A leucine flanked by a proline and a glutamine marked the middle of the binding site on the Ricin B lectin domain-containing protein of Clathrus columnatus, the target of a 70-residue minibinder. All structures and outcomes described here came from computation, and no affinity was measured.

Target sequence: MSIVRIPPGTYSIESIKYSGRVIDLQGSSPVAGTPIITFNNNSTANQIWNLQYTDEKALIFTLQAASPSSNAFSPSVSPGAKLVGTPLQLIGLQARATGGASVYQIIAPTQPGTQDLALVAGPNNGDQIEFRVLIASDPAQQWRFNSLG

Starting binder: MKEKTFQRFLKVQKEINPESSEEDIRRQFEAAVKNENIVDLLEIVARDKYYDKEYRELMKESAELIKEVQ

Here is the predicted structure of the unmutated complex.
Amino acid sequence: MSIVRIPPGTYSIESIKYSGRVIDLQGSSPVAGTPIITFNNNSTANQIWNLQYTDEKALIFTLQAASPSSNAFSPSVSPGAKLVGTPLQLIGLQARATGGASVYQIIAPTQPGTQDLALVAGPNNGDQIEFRVLIASDPAQQWRFNSLG
Amino acid sequence: MKEKTFQRFLKVQKEINPESSEEDIRRQFEAAVKNENIVDLLEIVARDKYYDKEYRELMKESAELIKEVQ
């Protein structure tokens, strides 16, 4: 499995399958459990994500919305588990290379005896992002990290 | 703010995220204390066997420490 290092920084994170939709903290709400969705890109602070590493050896990073400062997290990591915001940096995410420039799958750090899971964009604007069984060729599981500085 | 509780929380968070600064963890703690849903969220994580036992125990301890100050 090709776990790779995305440079730390600030990103708009765009769905490959649903071009023009980005990872969005619903309603800009700081409440723990707020859905993280794919939504039409409007360049608001709740669609802008700071990537920083919390474990450089394992290449585990967090994604924190620029405002409010909520971190992307799933309280359950099984197929269908939903992505939410939390004020805490909990166990984070890893990136898997896709072969496309700045295009990655965002995966849960693998535990022994568990399935490989990747974040998936749903087909509708405003659908909550979920973990699903990793499928390397599925563009709904692929994200372009557009650097914003 | 309850500084002794924060110092215990800091130790827990450093086990989870070794690269996080004390300043960042303090901001996180202050935000979590104001957040009425966070304890429930952490308790869900603490029950999910996807995570190993040590991580689940850290989530349970985090929830208890936040609840202590709320």

That leucine, the target's Leu88, lay against the binder's second and third helices. The third helix continued past target Pro75, and the loop after it reached target Val77 and Ile91. Replacements always refer to the binder.

The Q13F mutant was predicted to bind more tightly than the starting design. Gln13, in the first helix, had only grazed target Gln89, whereas phenylalanine lay against Leu88, Gln89 and Leu90. Burying this largely nonpolar patch probably outweighed the loss of a hydrogen bond from binder Ser20 to target Gln89. The mutant became the best design so far.

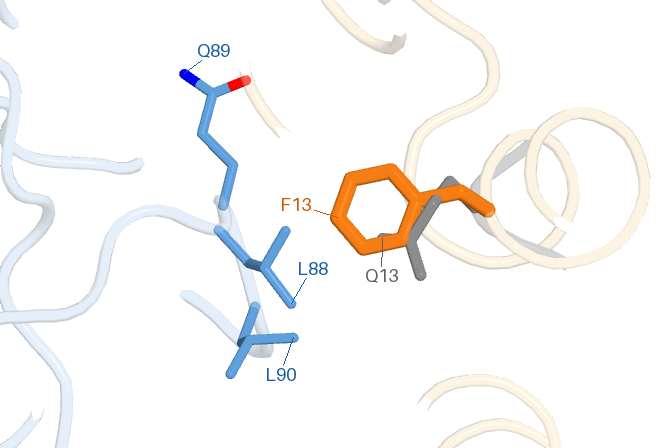
Q13F beside target Leu88, Gln89 and Leu90, with the old side chain gray, the new one orange and target residues blue. Only one of the repeated predictions is pictured each time, with dashes for its possible hydrogen bonds; the text goes by what most predictions agree on, which may be fewer bonds.

Computationally, the mutant carrying I38E and I66H compared very unfavorably with the best design so far. It could not be placed reliably on the target. Ile38, in the third helix, had touched target Ala32, Pro87 and Leu88, while Ile66 only brushed Leu88. A charge among those nonpolar groups was a plausible but unisolated cause.

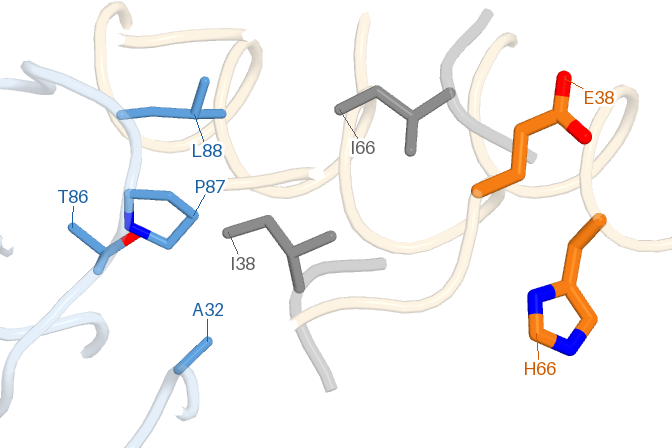
I38E and I66H on the earlier pose, near target Ala32, Pro87 and Leu88.

With D48V, the binder was predicted to bind much worse. The loop residue Asp48 had hydrogen-bonded to the backbone of target Val77, and the mutant had no dependable binding mode. A branched, nonpolar side chain may suit neither this loop nor the backbone facing it.

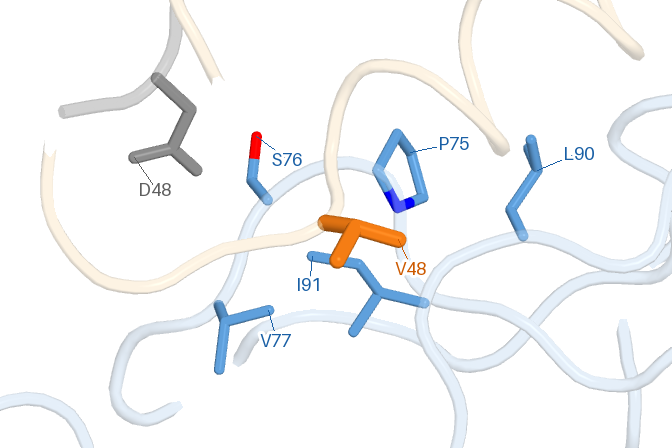
D48V on the earlier pose, near target Pro75, Ser76 and Val77.

F29L with Y50H was expected to lower affinity. Position 29 stayed marginal to target Leu88. Tyr50 had spanned target Val77, Gln111 and Thr114 and hydrogen-bonded to the Pro109 backbone; histidine met Val77 and Ser78 and bonded to Gln111 through its own backbone. The smaller ring perhaps bridged these target loops less well, although F29L may have contributed.

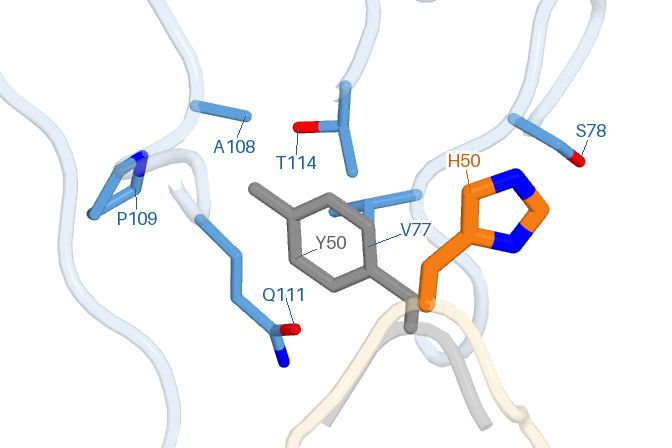
Y50H near target Val77, Ser78, Pro109 and Gln111.

Set against the best design so far, the A32L mutant was a far weaker binder in the prediction. The binder's Ala32, in the second helix, had rested directly on target Leu88. No convincing complex emerged with leucine, suggesting too little room for it.

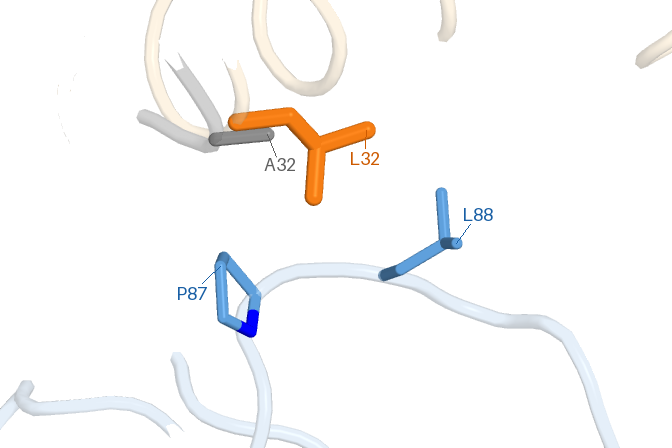
A32L beside target Pro87 and Leu88.

The binder carrying A31V and L41M compared unfavorably in the computation. Val31 made fuller contact with target Pro87, but Met41 exchanged target Pro75 for Thr86 while keeping Ala32. Binder Ile44 also left Pro75, and Asp48 lost its hydrogen bond, so the third helix may have been seated less well.

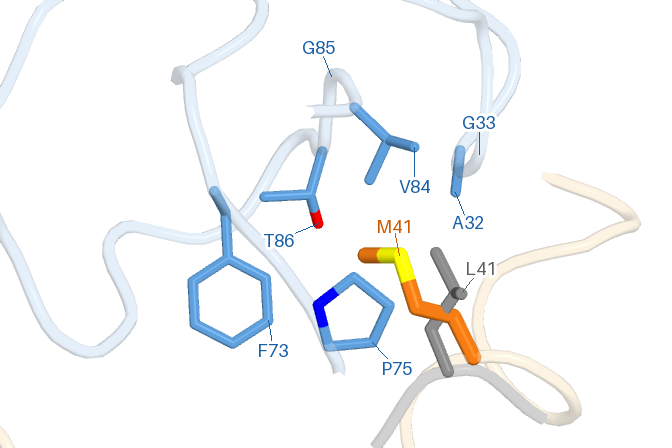
L41M among target Ala32, Phe73, Pro75 and Thr86.

When L42F and Y50W were made, predicted binding became much worse. Leu42 had fitted against target Leu88 and Leu90, and Tyr50 between Val77 and Gln111. The mutant's placement was uncertain, and either enlargement could have crowded the interface.

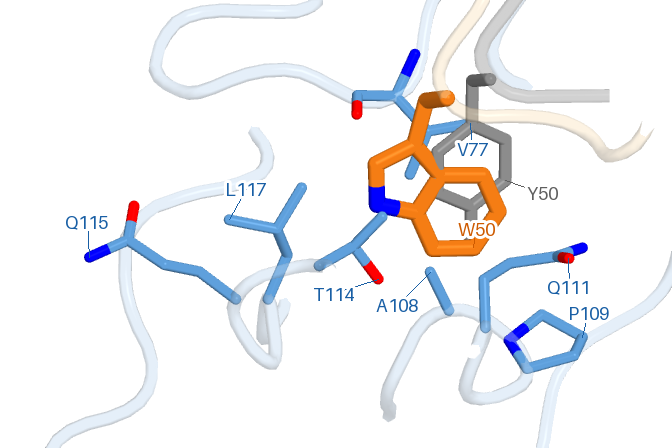
Y50W near target Val77, Pro109, Gln111 and Thr114.

Y50S with Y55V was expected to reduce affinity sharply. Besides Tyr50, this removed the fourth helix's Tyr55, which had covered target Ile91 and hydrogen-bonded to its backbone. No reliable complex was found, perhaps because two short side chains could not replace the rings' surface.

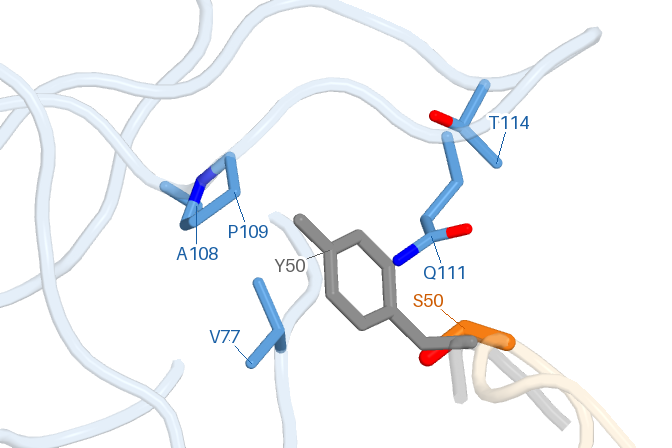
Y50S on the earlier pose, near target Val77, Pro109 and Gln111.

The mutant with F13Y and N35L was predicted to be far weaker than the best design so far. Its position on the target was unresolved. Tyrosine brought a hydroxyl toward target Leu88 and Leu90, while leucine removed the amide with which the loop residue Asn35 had bonded to the backbone of target Pro30 and Ala32. Either could have been costly.

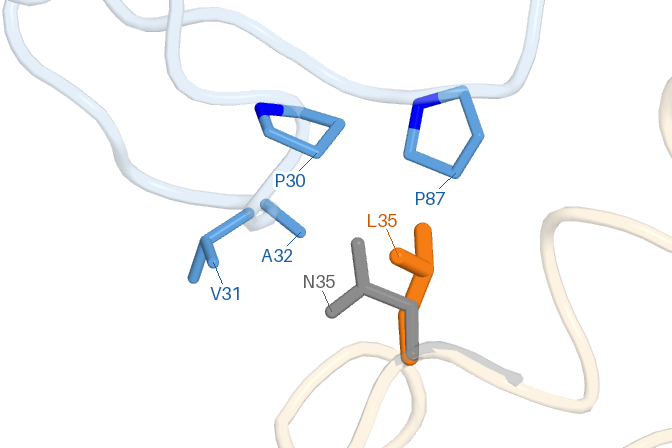
N35L on the earlier pose, near target Pro30, Val31 and Ala32.

Computationally, E19F with Y50L fared very unfavorably. Glu19, in a loop, had leaned on target Thr54, and leucine lacked both the ring and the hydroxyl of Tyr50. Without a trustworthy model of the complex, the two effects could not be traced.

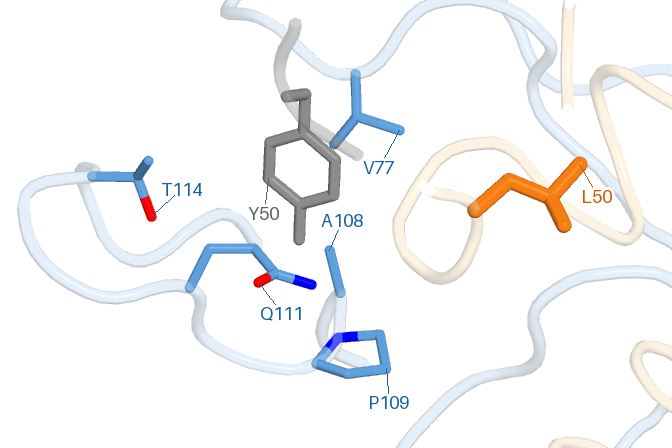
Y50L on the earlier pose, near target Val77, Pro109 and Gln111.

With E15K and Y51R, the binder was predicted to bind better. Position 15 made no lasting target contact either way. In the loop after the third helix, Arg51 kept the tyrosine's hydrogen bond to the target Ser74 backbone and its contact with Ile91, but left Val77. Binder Glu19 gained a bond to the target Glu56 backbone, while Tyr50 lost Pro109 and Gln111. These contacts did not clearly explain the gain, though added positive charge may have helped. Both replacements were carried forward.

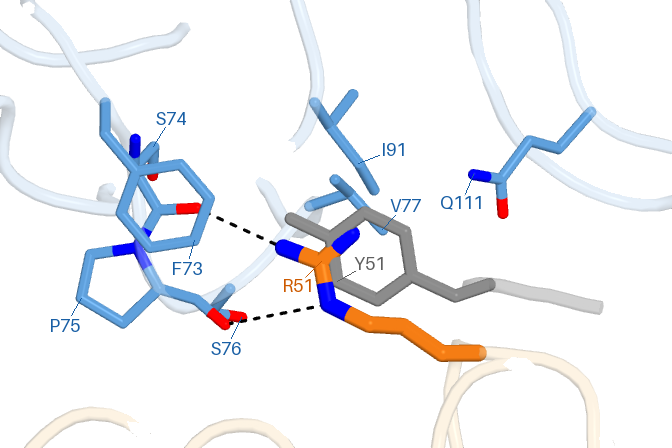
Y51R near target Ser74, Val77 and Ile91.

Q28F was expected to lower affinity greatly. Gln28, in the second helix, had lain against target Leu88 and Gln89 and hydrogen-bonded to both the backbone and the side chain of Gln89. The mutant found no credible fit, probably because phenylalanine added bulk and could make neither bond.

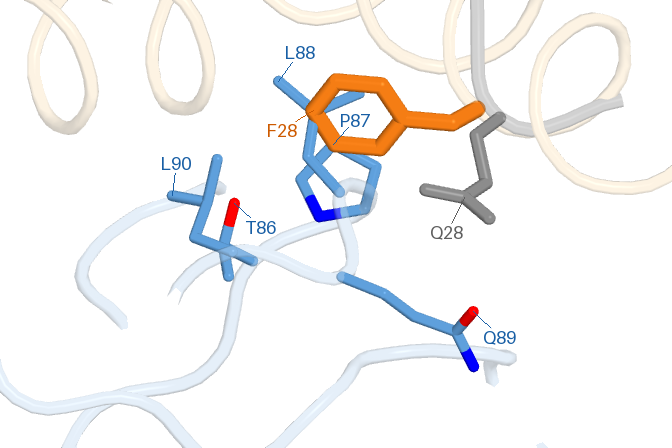
Q28F on the earlier pose, beside target Leu88 and Gln89.

The A31K and Y55H mutant bound far more weakly, by prediction, than the best design so far. Lys31 reached target Ser69 with a hydrogen bond, His55 stayed on Ile91, and binder Ile16 and Asn17 added contacts. However, binder Phe13 left target Leu88, Ile38 left Pro87, and Glu19 lost its bond to Glu56. Looser central packing may have outweighed the additions.

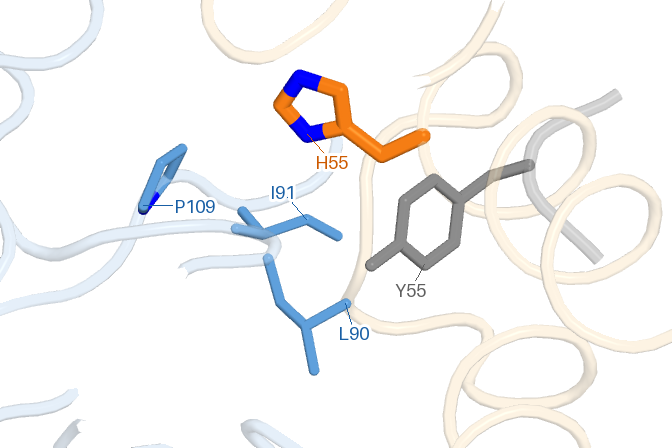
Y55H near target Leu90, Ile91 and Pro109.

The binder carrying L41A, R51M and Y55Q compared very poorly in the computation. Leu41 had covered target Pro75, Arg51 had bonded to the Ser74 backbone, and both Arg51 and Tyr55 had touched Ile91. Losing nonpolar surface and a hydrogen-bond donor together might explain why no pose was well supported.

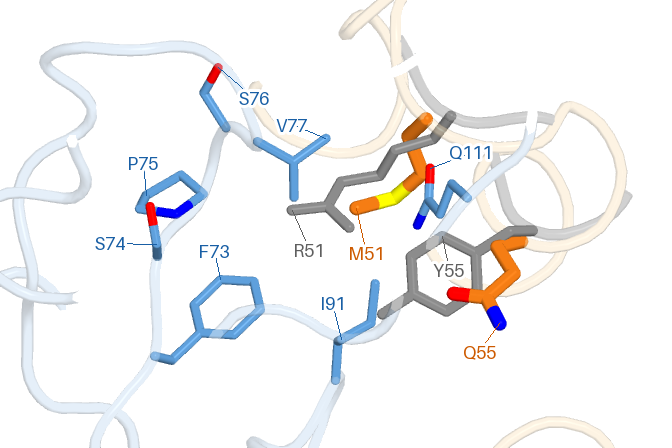
R51M and Y55Q on the earlier pose, near target Ser74 and Ile91.

Once N17D and I44T were introduced, modelled binding was worse. Thr44 made closer contact with target Pro75, but Asp17 drew away from target Thr54 and lost the asparagine's hydrogen bond to the Gln89 backbone. That bond may have needed a donor, which a carboxylate lacks.

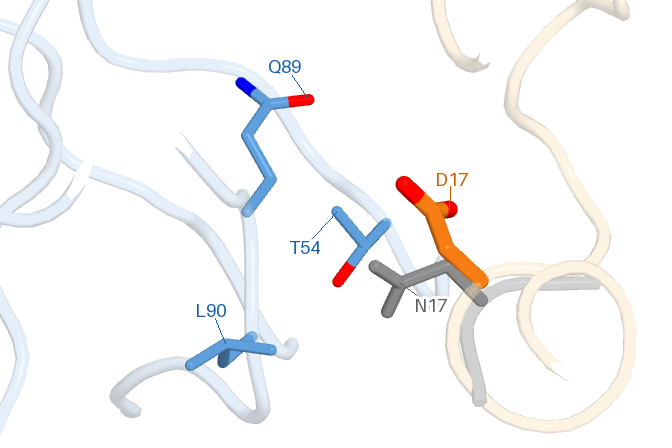
N17D near target Thr54, Gln89 and Leu90.

D48E with R51Y was expected to weaken binding greatly. Asp48 by then only skimmed target Pro75, Ser76 and Val77, while Arg51 met Ser74 and Ile91. The mutant could not be positioned with confidence. Tyr51 had been accommodated earlier, which cast suspicion on the longer Glu48 without isolating it.

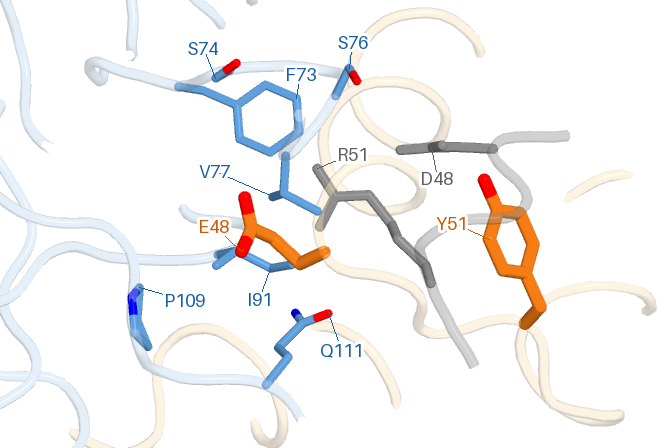
R51Y and D48E on the earlier pose, near target Ser74, Val77 and Ile91.

The mutant with N35D and D48N was predicted to bind more tightly than the best design so far. Asp35 kept only target Ala32, including the backbone hydrogen bond, and Glu19 lost its bond to target Glu56. Asn48, however, formed a hydrogen bond to the target Pro75 backbone, plausibly because it added a donor without adding length. Both replacements were retained.

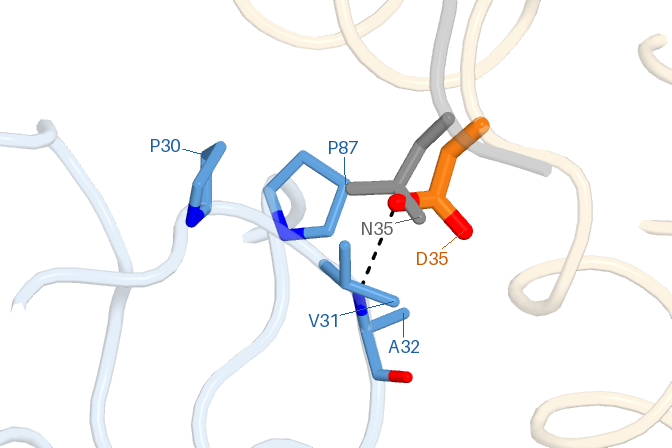
N35D near target Pro30, Val31 and Ala32.

Computationally, the binder carrying E19P, I38L and Y55F compared favorably. Pro19 largely withdrew from target Thr54 and Glu56, Leu38 kept target Ala32, Pro87 and Leu88, and Phe55 still covered Ile91 without the tyrosine's hydrogen bond. Binder Phe9, Ile16 and Ala31 gained target Leu88, Leu90 and Pro87, respectively. Meanwhile, Phe13 left Leu88, Leu42 left Leu90, and Asn48 lost its bond to Pro75. Repacking may have produced the gain, but no single replacement could be credited. All three were kept.

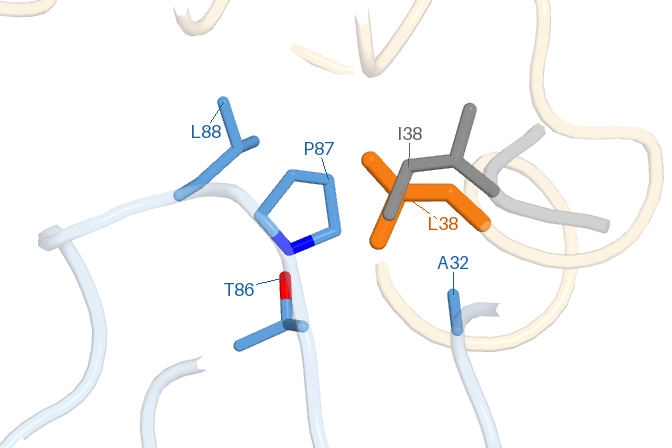
I38L among target Ala32, Pro87 and Leu88.

This mutant was the best design overall, with a confidently modelled interface and far better predicted binding than the start. It combined Q13F, E15K, E19P, N35D, I38L, D48N, Y51R and Y55F. In its model, Asn48 bonded to the target Val77 backbone, Tyr50 to the Ser74 backbone, and Arg51 formed a salt bridge with target Asp55.

Final binder: MKEKTFQRFLKVFKKINPPSSEEDIRRQFEAAVKDENLVDLLEIVARNKYRDKEFRELMKESAELIKEVQ

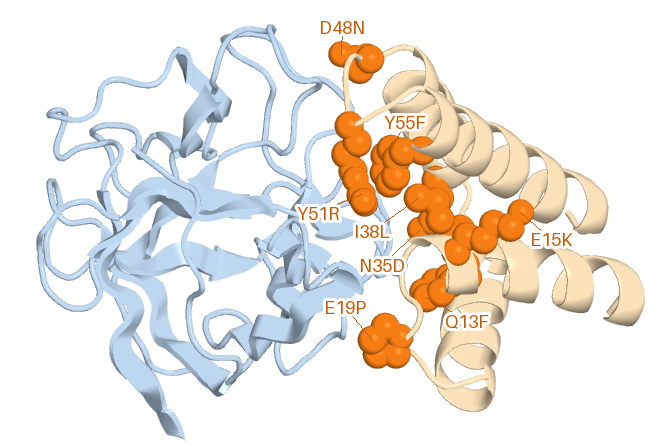
The final complex, with the target pale blue, the binder pale orange and side chains differing from the start as orange spheres.

For this target, the predictions favored nonpolar cover over the stretch from Pro87 to Ile91: phenylalanine at binder position 13, a small alanine at 32, leucine or isoleucine at 38, leucine at 42, and phenylalanine or tyrosine at 55. Binder Leu41 and Val45 covered target Phe73 and Pro75. Around these, the favored binder offered hydrogen-bonding partners for the target's backbone: Asn17 and Gln28 at target Gln89, asparagine or aspartate at 35 and 48, and Tyr50, with Arg51 nearby. The clearest things to avoid, each tested alone, were leucine at 32, phenylalanine at 28 and valine at 48. Charge at 17 or 38 and substitutes for Leu41 or Tyr50 were also disfavored, though only in combination with other replacements.